The starting design is an antibody Fv that sits against the strands and adjoining loops of a DUF6504 domain-containing protein from Bacillota. Every structure and binding effect described here is computed, not measured.

Target sequence: MNKSDKLKVQCREFDQPVFIEIKERVIKVEEILESWHDTGCWWEGESEKVFYRLYCQDGGIREIFQDLSSGQWFLYRIYD

Starting design: VH: EVQLVESGGGLVQPGGSLRLSCAASGFTFSDYSMSWVRQAPGKGLEWVSVIFTDGNINYADSVKGRFTISRHNSKNTLYLQMNSLRAEDTAVYYCARVEAIRFVWGQGTTVTVSS VL: DIVMTQSPSFLSASVGDRVTITCRASQGDIGYNLAWYQQKPGKAPKLLIYAAEILESGVPSRFSGSGSGTEFTLTISSLQPEDFATYYCQQFDDDGTYTFGQGTKLEIK

Computed backbone of the complex, before any changes:
């Protein structure tokens, strides 16, 4: 499980992820299984994040998030 | 603005050696994989070599054992050491910044191998 | 080793035409790991499409890409004078190597 690894994500309308880039390869998002907001530890300066649980073309399930203050995407969790 | 400037090309005899350089600017050099691609006169594009951000290196079979890719991150410079050159190595050599399958190209430097 | 084969190798067309170029992987499913480049004589290649279908920033919307797995298509919906060039597909293999198609030269009729 990789926490807080920077991730390049390609989005379309309304910033919904359609591709993620892992180890020089692009992987298509087949379905967004779930999404949610998390304010984190705002009292320690942690910014709000939007999380997505993704079903990907390789059969893998991954959780990613976007830090809303920076716009940067991160890989949060890998299932399977 | 991303800029890649190749240098070191020229005329060399078969069996000779040449070192190409690529000066990079406009991005954080150490964050990107870098590649060399060549194009023989009137021919298509041929990938030559890649050096990944983790230091792993791959070569096309046609150059393996003769060419060595390297980089100097503090100098923002990519290199290609070409040894045992052959006439079929005659080409324009492009430096490319790599982000996944996306290549951003320099303008190329010409290598001519002839007797 | 994956060979990328483009069809056609040469194409003659008129301004305003719809043009389709295909690229096929010889073996193995490469997913969406394909890019398209445009190259004009004496110039470096320019990225048009990556991830098989995503238009690079600054590239005109008349260019589009489609396909996945083993067969991919570049389409120019209404050909413009500046689109006469050679087009290449490119893939990334699981073994960490890159391969270009042989190219498609698009000339004015």
């Amino acid at each position: 499980m990789n926490k807080s690894d920077k991730l390049k994500v390609q989005c379309r309308e309304f910033d919904q992820p359609v591709f993620i880039e892992i180890k020089e390869r692009v992987i298509k998002v087949e379905e967004i299984l779930e999404s949610w907001h998390d304010t984190g530890c705002w009292w320690e300066g942690e910014s709000e994040k939007v999380f997505y649980r993704l079903y990907c073309q390789d059969g893998g399930i991954r959780e990613i998030f976007q830090d809303l203050s920076s716009g940067q995407w991160f890989l949060y969790r890998i299932y399977d | 603005e991303v800029q890649l400037v190749e240098s070191g090309g020229g005329l060399v005899q078969p069996g000779g050696s040449l070192r190409l350089s690529c000066a990079a600017s406009g991005f954080t050099f150490s964050d990107y994989s870098m590649s060399w691609v060549r194009q023989a006169p009137g021919k298509g594009l041929e990938w030559v070599s890649v050096i990944f951000t983790d230091g792993n290196i791959n070569y096309a079979d046609s150059v393996k054992g003769r060419f060595t890719i390297s980089r100097h991150n503090s100098k923002n410079t990519l290199y290609l050491q070409m040894n045992s050159l052959r006439a079929e190595d005659t080409a324009v050599y492009y430096c490319a910044r790599v982000e996944a399958i996306r290549f951003v190209w320099g303008q190329g430097t010409t290598v001519t191998v002839s007797s | 080793d994956i060979v990328m084969t483009q069809s056609p190798s040469f194409l003659s067309a008129s301004v305003g035409d719809r043009v389709t170029i295909t690229c096929r992987a010889s073996q193995g499913d490469i997913g969406y790991n394909l890019a398209w480049y445009q190259q004009k004589p004496g110039k470096a290649p320019k990225l048009l499409i990556y991830a098989a279908e995503i238009l690079e920033s600054g590239v005109p919307s008349r260019f589009s890409g489609s396909g996945s797995g083993t067969e991919f298509t570049l389409t120019i919906s209404s050909l413009q004078p500046e689109d006469f060039a050679t087009y290449y597909c490119q893939q990334f293999d699981d073994d960490g190597t890159y391969t270009f198609g042989q190219g498609t030269k698009l000339e004015i009729k």

Numbering is sequential along each chain, and binder residues carry the label VH or VL; all others belong to the target. VH Ser33, VH Phe52 and VH Ala100 gather around the loop residue Glu24, while VH Glu99 forms a salt bridge with Lys8 and VH Arg102 forms one with Glu21. VL Tyr32, VL Ala51, VL Glu53 and VL Ile54 surround Phe19, and VL Tyr50 meets Gln10. Arg25 is held by VL Asn33, VL Phe92 and VL Asp94.

Step 1, VH Ala100→Asn + VL Asn33→Ile, makes predicted binding far weaker. The CDR-H3 alanine lies against Glu24 with a backbone hydrogen bond, and the CDR-L1 asparagine bonds to the backbone of Val26, as an isoleucine side chain cannot. The variant cannot be placed reliably, and the effects of its two mutations cannot be separated. The starting design remains the current lead.

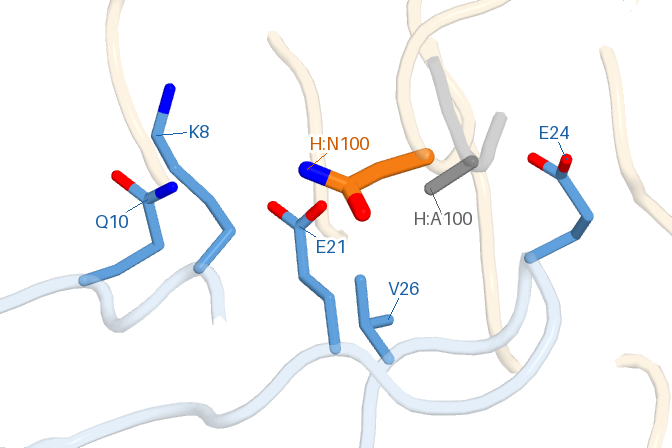
VH Ala100→Asn laid onto the earlier pose near Lys8, Glu21 and Glu24, with the old side chain gray, the new one orange and target residues blue. These views use one predicted model apiece and draw its polar contacts as dashes; the discussion ignores those that don't recur across predictions.

Step 2, VH Thr53→Ser, leaves predicted binding essentially unchanged. Neither residue keeps a contact with the target from this CDR-H2 position, so losing a methyl group plausibly matters little. Threonine stays.

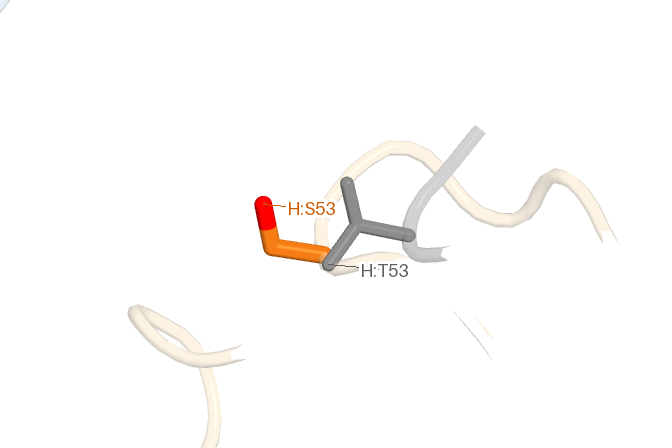
VH Thr53→Ser, with no target residue near enough to be drawn.

In step 3, VL Phe92→Val is superior by the score. The CDR-L3 phenylalanine rests on Glu24 and Arg25, whereas valine makes a backbone hydrogen bond to Arg25. The smaller side chain may let the main chain settle closer to the target. This variant becomes the current lead.

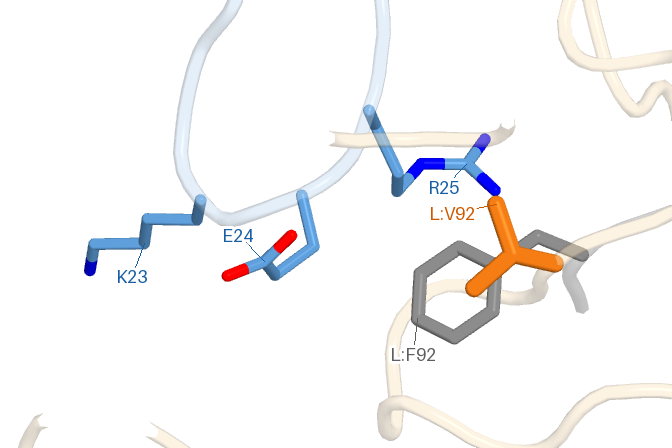
VL Phe92→Val beside Lys23, Glu24 and Arg25.

Step 4 is VL Ala51→Leu, and predicted binding is much weaker. Alanine in CDR-L2 sits directly against Phe19, and the leucine variant has no dependable placement. Probably a methyl group fits against the ring where a longer, branched chain crowds it. Alanine is retained.

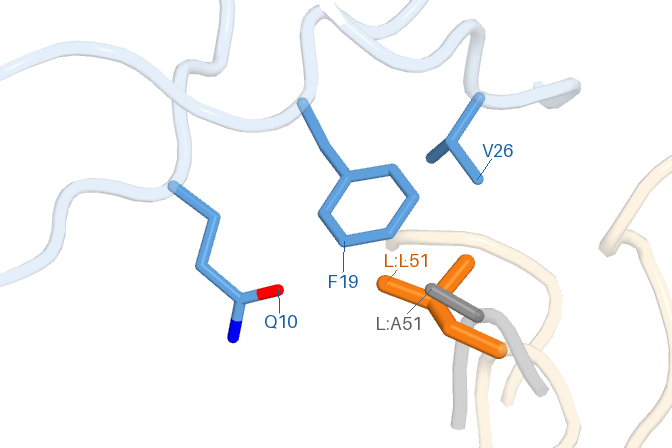
VL Ala51→Leu with Gln10, Phe19 and Val26.

Step 5, VH Tyr32→Phe + VL Asp94→Asn, comes out about level with the current lead. Either ring in CDR-H1 only grazes Lys8. In CDR-L3, the salt bridge to Arg25 becomes a hydrogen bond, which suggests that a negative charge is dispensable there. Neither mutation is kept.

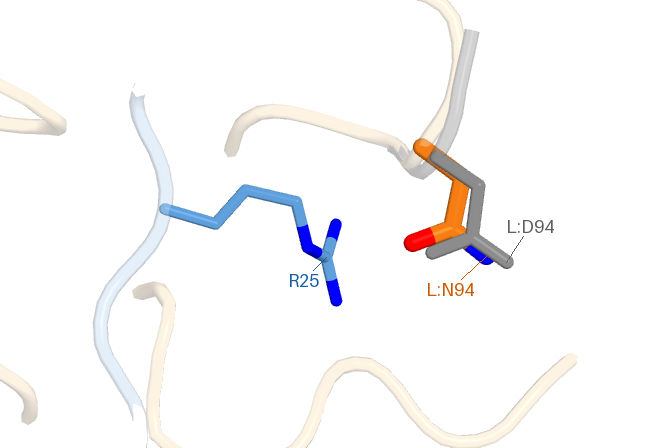
VL Asp94→Asn next to Arg25.

With VH Arg102→Ile in step 6, predicted binding is weaker. The CDR-H3 arginine pairs with Glu21, while the shorter, uncharged isoleucine finds no lasting partner. Losing that salt bridge with nothing in return is a likely cause, and arginine stays.

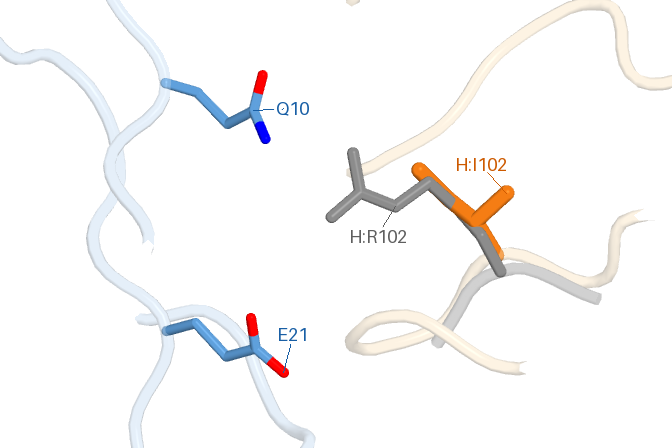
VH Arg102→Ile near Gln10 and Glu21.

Step 7, VH Ala100→His, is far inferior by the score. In the current lead, alanine touches Glu21 and Glu24 and makes a backbone hydrogen bond to the latter. Histidine's rigid, polar ring may suit this site poorly, although the variant's position is too uncertain to show how. It is set aside.

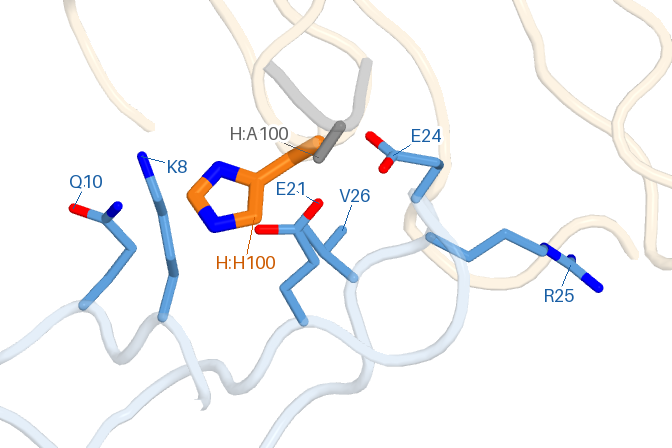
VH Ala100→His among Lys8, Gln10, Glu21, Glu24, Arg25 and Val26.

VL Asn33→Met, in step 8, gives weaker predicted binding. Asparagine lies along Arg25 and hydrogen-bonds to the Val26 backbone; with methionine, no trustworthy arrangement emerges. An amide is a good partner for the exposed backbone of a strand, and a largely nonpolar chain probably cannot replace it. Asparagine remains.

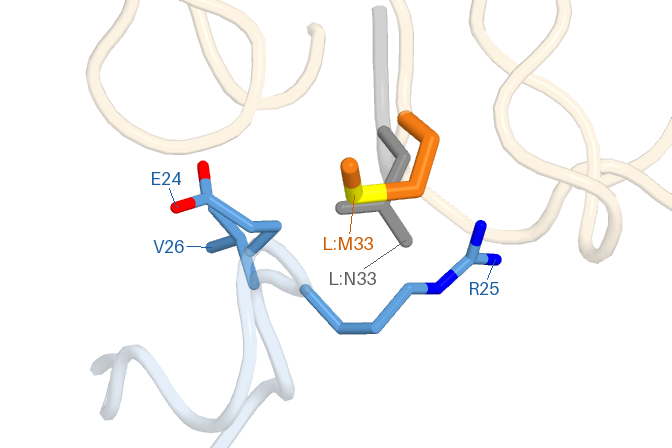
VL Asn33→Met beside Glu24, Arg25 and Val26.

Step 9 combines VL Tyr32→Asp + VL Asn33→Tyr and is greatly inferior by the score. The original CDR-L1 tyrosine spreads across Phe19, Lys28 and Gln57, a surface that a small, charged aspartate is unlikely to cover. The amide that bonds to Val26 disappears too. Either loss could matter, but the new contacts cannot be established, and the pair is dropped.

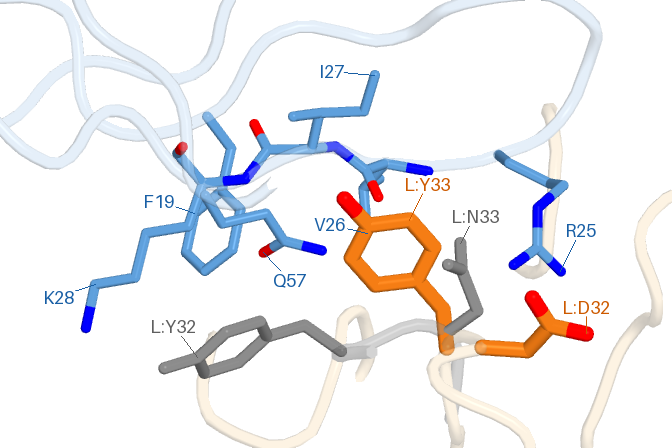
VL Tyr32→Asp + VL Asn33→Tyr laid onto the earlier pose near Phe19, Arg25, Val26, Lys28 and Gln57.

After VL Tyr32→Val + VL Tyr50→Arg in step 10, predicted binding is far weaker. One mutation removes the ring over Phe19, Lys28 and Gln57. The other puts a positive charge where a framework tyrosine touches and hydrogen-bonds to Gln10. Lost packing or the added charge might be responsible, but the modelled complex is too uncertain to say. The current lead stands.

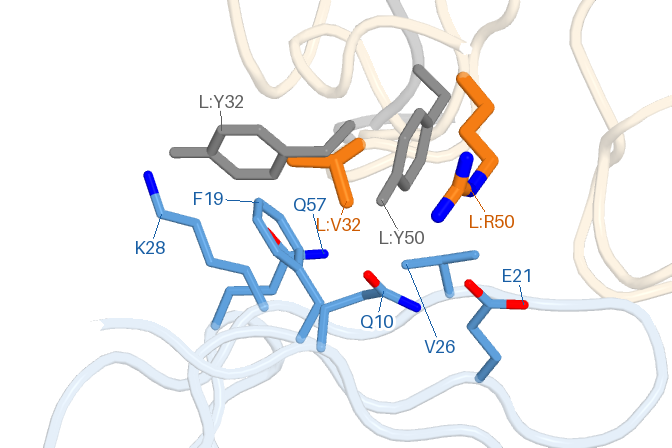
VL Tyr32→Val + VL Tyr50→Arg with Gln10, Phe19, Lys28 and Gln57.

Step 11, VH Ser33→Arg, is inferior by the score. Serine in CDR-H1 hydrogen-bonds to Glu24. Arginine forms salt bridges with Glu21 and Glu24, leans on Glu24 and bonds to its backbone, so the contacts do not explain the result. Burying and immobilizing a long, charged side chain may cost more than it returns. Serine is kept.

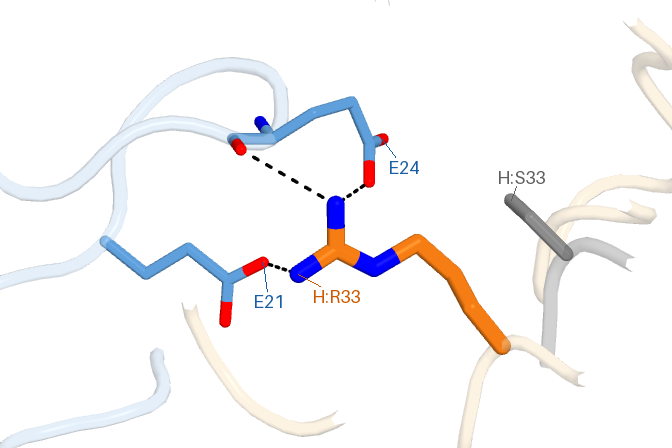
VH Ser33→Arg beside Glu21 and Glu24.

In step 12, VH Ile101→Thr + VL Tyr50→Phe makes predicted binding stronger. The CDR-H3 isoleucine only brushes Glu24, and threonine holds no regular contact. Phenylalanine stays against Gln10 without tyrosine's hydrogen bond.

Other contacts shift as well. VH Asp31 gains a backbone hydrogen bond to Lys8, VH Tyr32 settles against that lysine, and VH Ala100 trades contact with Glu21 for Arg25. The salt bridges from VH Glu99 to Lys8 and from VH Arg102 to Glu21 are lost, so neither appears essential in this arrangement. The gain may come from this resettling, and neither mutation can be credited alone. Both enter the current lead.

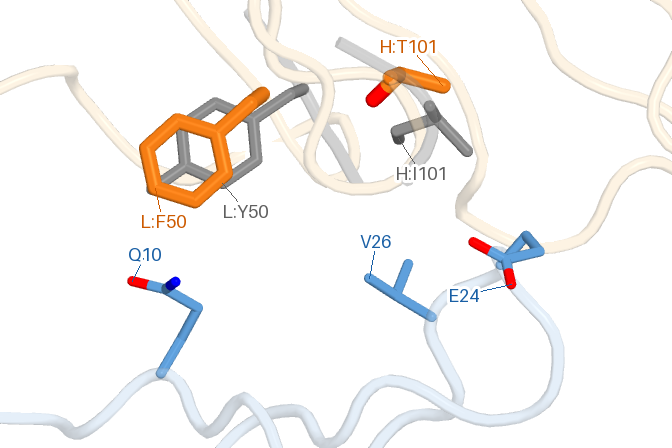
VH Ile101→Thr + VL Tyr50→Phe with Gln10, Glu24 and Val26.

Step 13, VH Phe52→Ile + VL Phe50→Pro, makes little difference to predicted binding. Isoleucine in CDR-H2 still meets Glu24, proline still meets Gln10, and VL Ile54 picks up contacts with Arg12 and Val18. Nonpolar contact without an aromatic ring seems sufficient, at least in this combination. The pair is not carried forward.

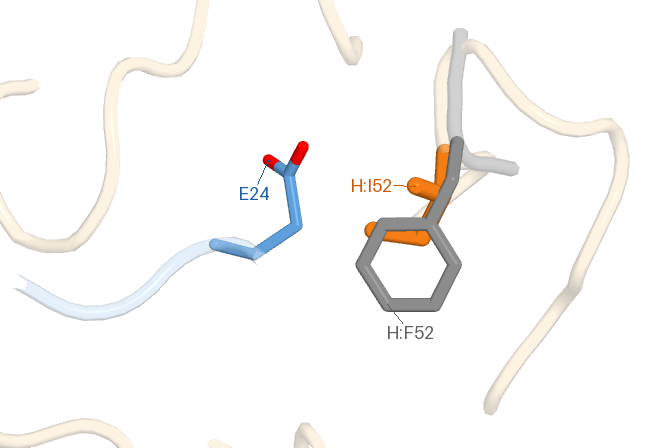
VH Phe52→Ile next to Glu24.

Step 14 brings VH Ala100→Leu + VL Asp94→Glu, which is superior by the score. Where alanine touches only Arg25, leucine reaches across the strand residues Lys8, Val9, Gln10 and Val26 and makes a backbone hydrogen bond to Glu21. VH Thr101 now rests on Arg25, VL Ile54 meets Gln10, and VH Glu99 no longer sits close to the like charge of Glu21. The new CDR-L3 glutamate only skims Arg25, giving up aspartate's salt bridge.

The contacts suggest that a flexible, nonpolar side chain fits a surface that histidine does not, though no variant isolates the leucine. Both mutations join the current lead.

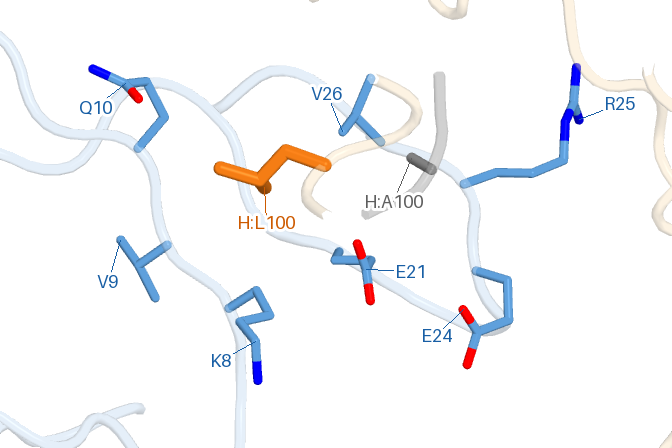
VH Ala100→Leu among Lys8, Val9, Gln10, Glu21, Arg25 and Val26.

With VH Tyr32→Asp + VL Ile54→Val in step 15, predicted binding is about the same. Aspartate replaces tyrosine's packing against Lys8 with a salt bridge, and valine in CDR-L2 preserves the contacts with Gln10 and Phe19. Meanwhile VL Glu53 loses its salt bridge with Arg12, so gains and losses may cancel. Neither mutation is adopted.

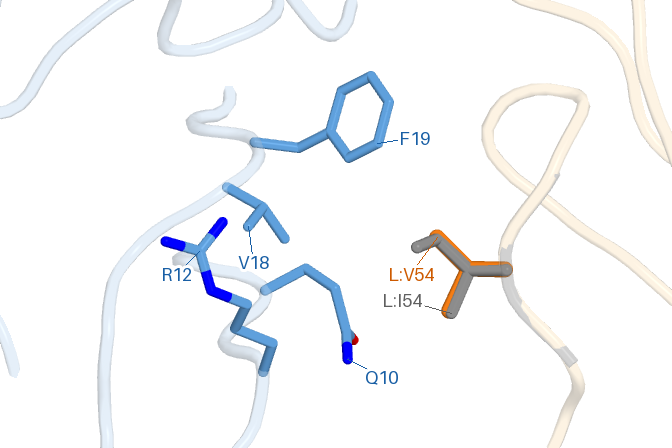
VL Ile54→Val with Gln10, Arg12, Val18 and Phe19.

The best design overall comes from step 14 and carries VH Ala100→Leu + VH Ile101→Thr + VL Tyr50→Phe + VL Phe92→Val + VL Asp94→Glu. Its predicted binding is far stronger than that of the starting design, and its interface is modelled with moderate confidence.

Final design: VH: EVQLVESGGGLVQPGGSLRLSCAASGFTFSDYSMSWVRQAPGKGLEWVSVIFTDGNINYADSVKGRFTISRHNSKNTLYLQMNSLRAEDTAVYYCARVELTRFVWGQGTTVTVSS VL: DIVMTQSPSFLSASVGDRVTITCRASQGDIGYNLAWYQQKPGKAPKLLIFAAEILESGVPSRFSGSGSGTEFTLTISSLQPEDFATYYCQQVDEDGTYTFGQGTKLEIK

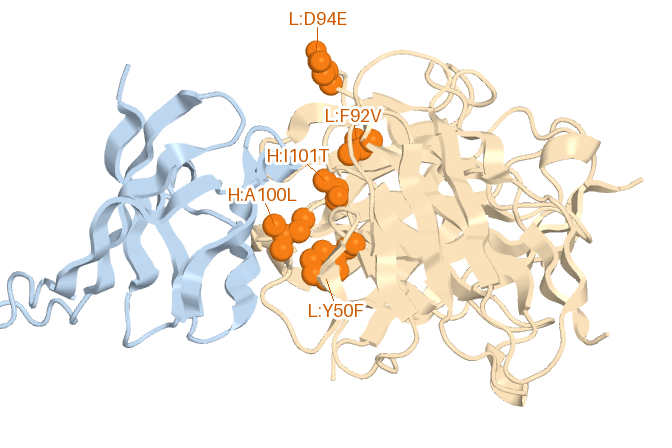
The whole final complex, with the target pale blue, the binder pale orange and the side chains that differ from the start as orange spheres.

Against this target, the predictions favor a binder that covers the strand surface around Gln10, Phe19 and Val26 and secures it with hydrogen bonds involving the backbone. In VL, that means an aromatic ring at 32 and a small residue at 51 over Phe19, asparagine at 33 for the Val26 backbone, and valine in preference to phenylalanine at 92. A nonpolar residue serves at VL 50, and VL 94 does not appear to need its salt bridge.

In VH, the favored arrangement has serine at 33 and a nonpolar residue at 52 beside Glu24, with leucine at 100 and threonine at 101, though each of these last two arrives with a partner mutation. VH Asp31 and VL Glu53 supply charge pairs, the first with Lys6 and the second with Arg12 and Lys28.

The predictions argue against extra bulk at VL 51, replacing the tyrosine and asparagine pair in CDR-L1, histidine at VH 100 and arginine at VH 33. Isoleucine at VH 102 is also disfavored, at least while the arginine there reaches Glu21. On the whole, they favor a close fit over additional salt bridges.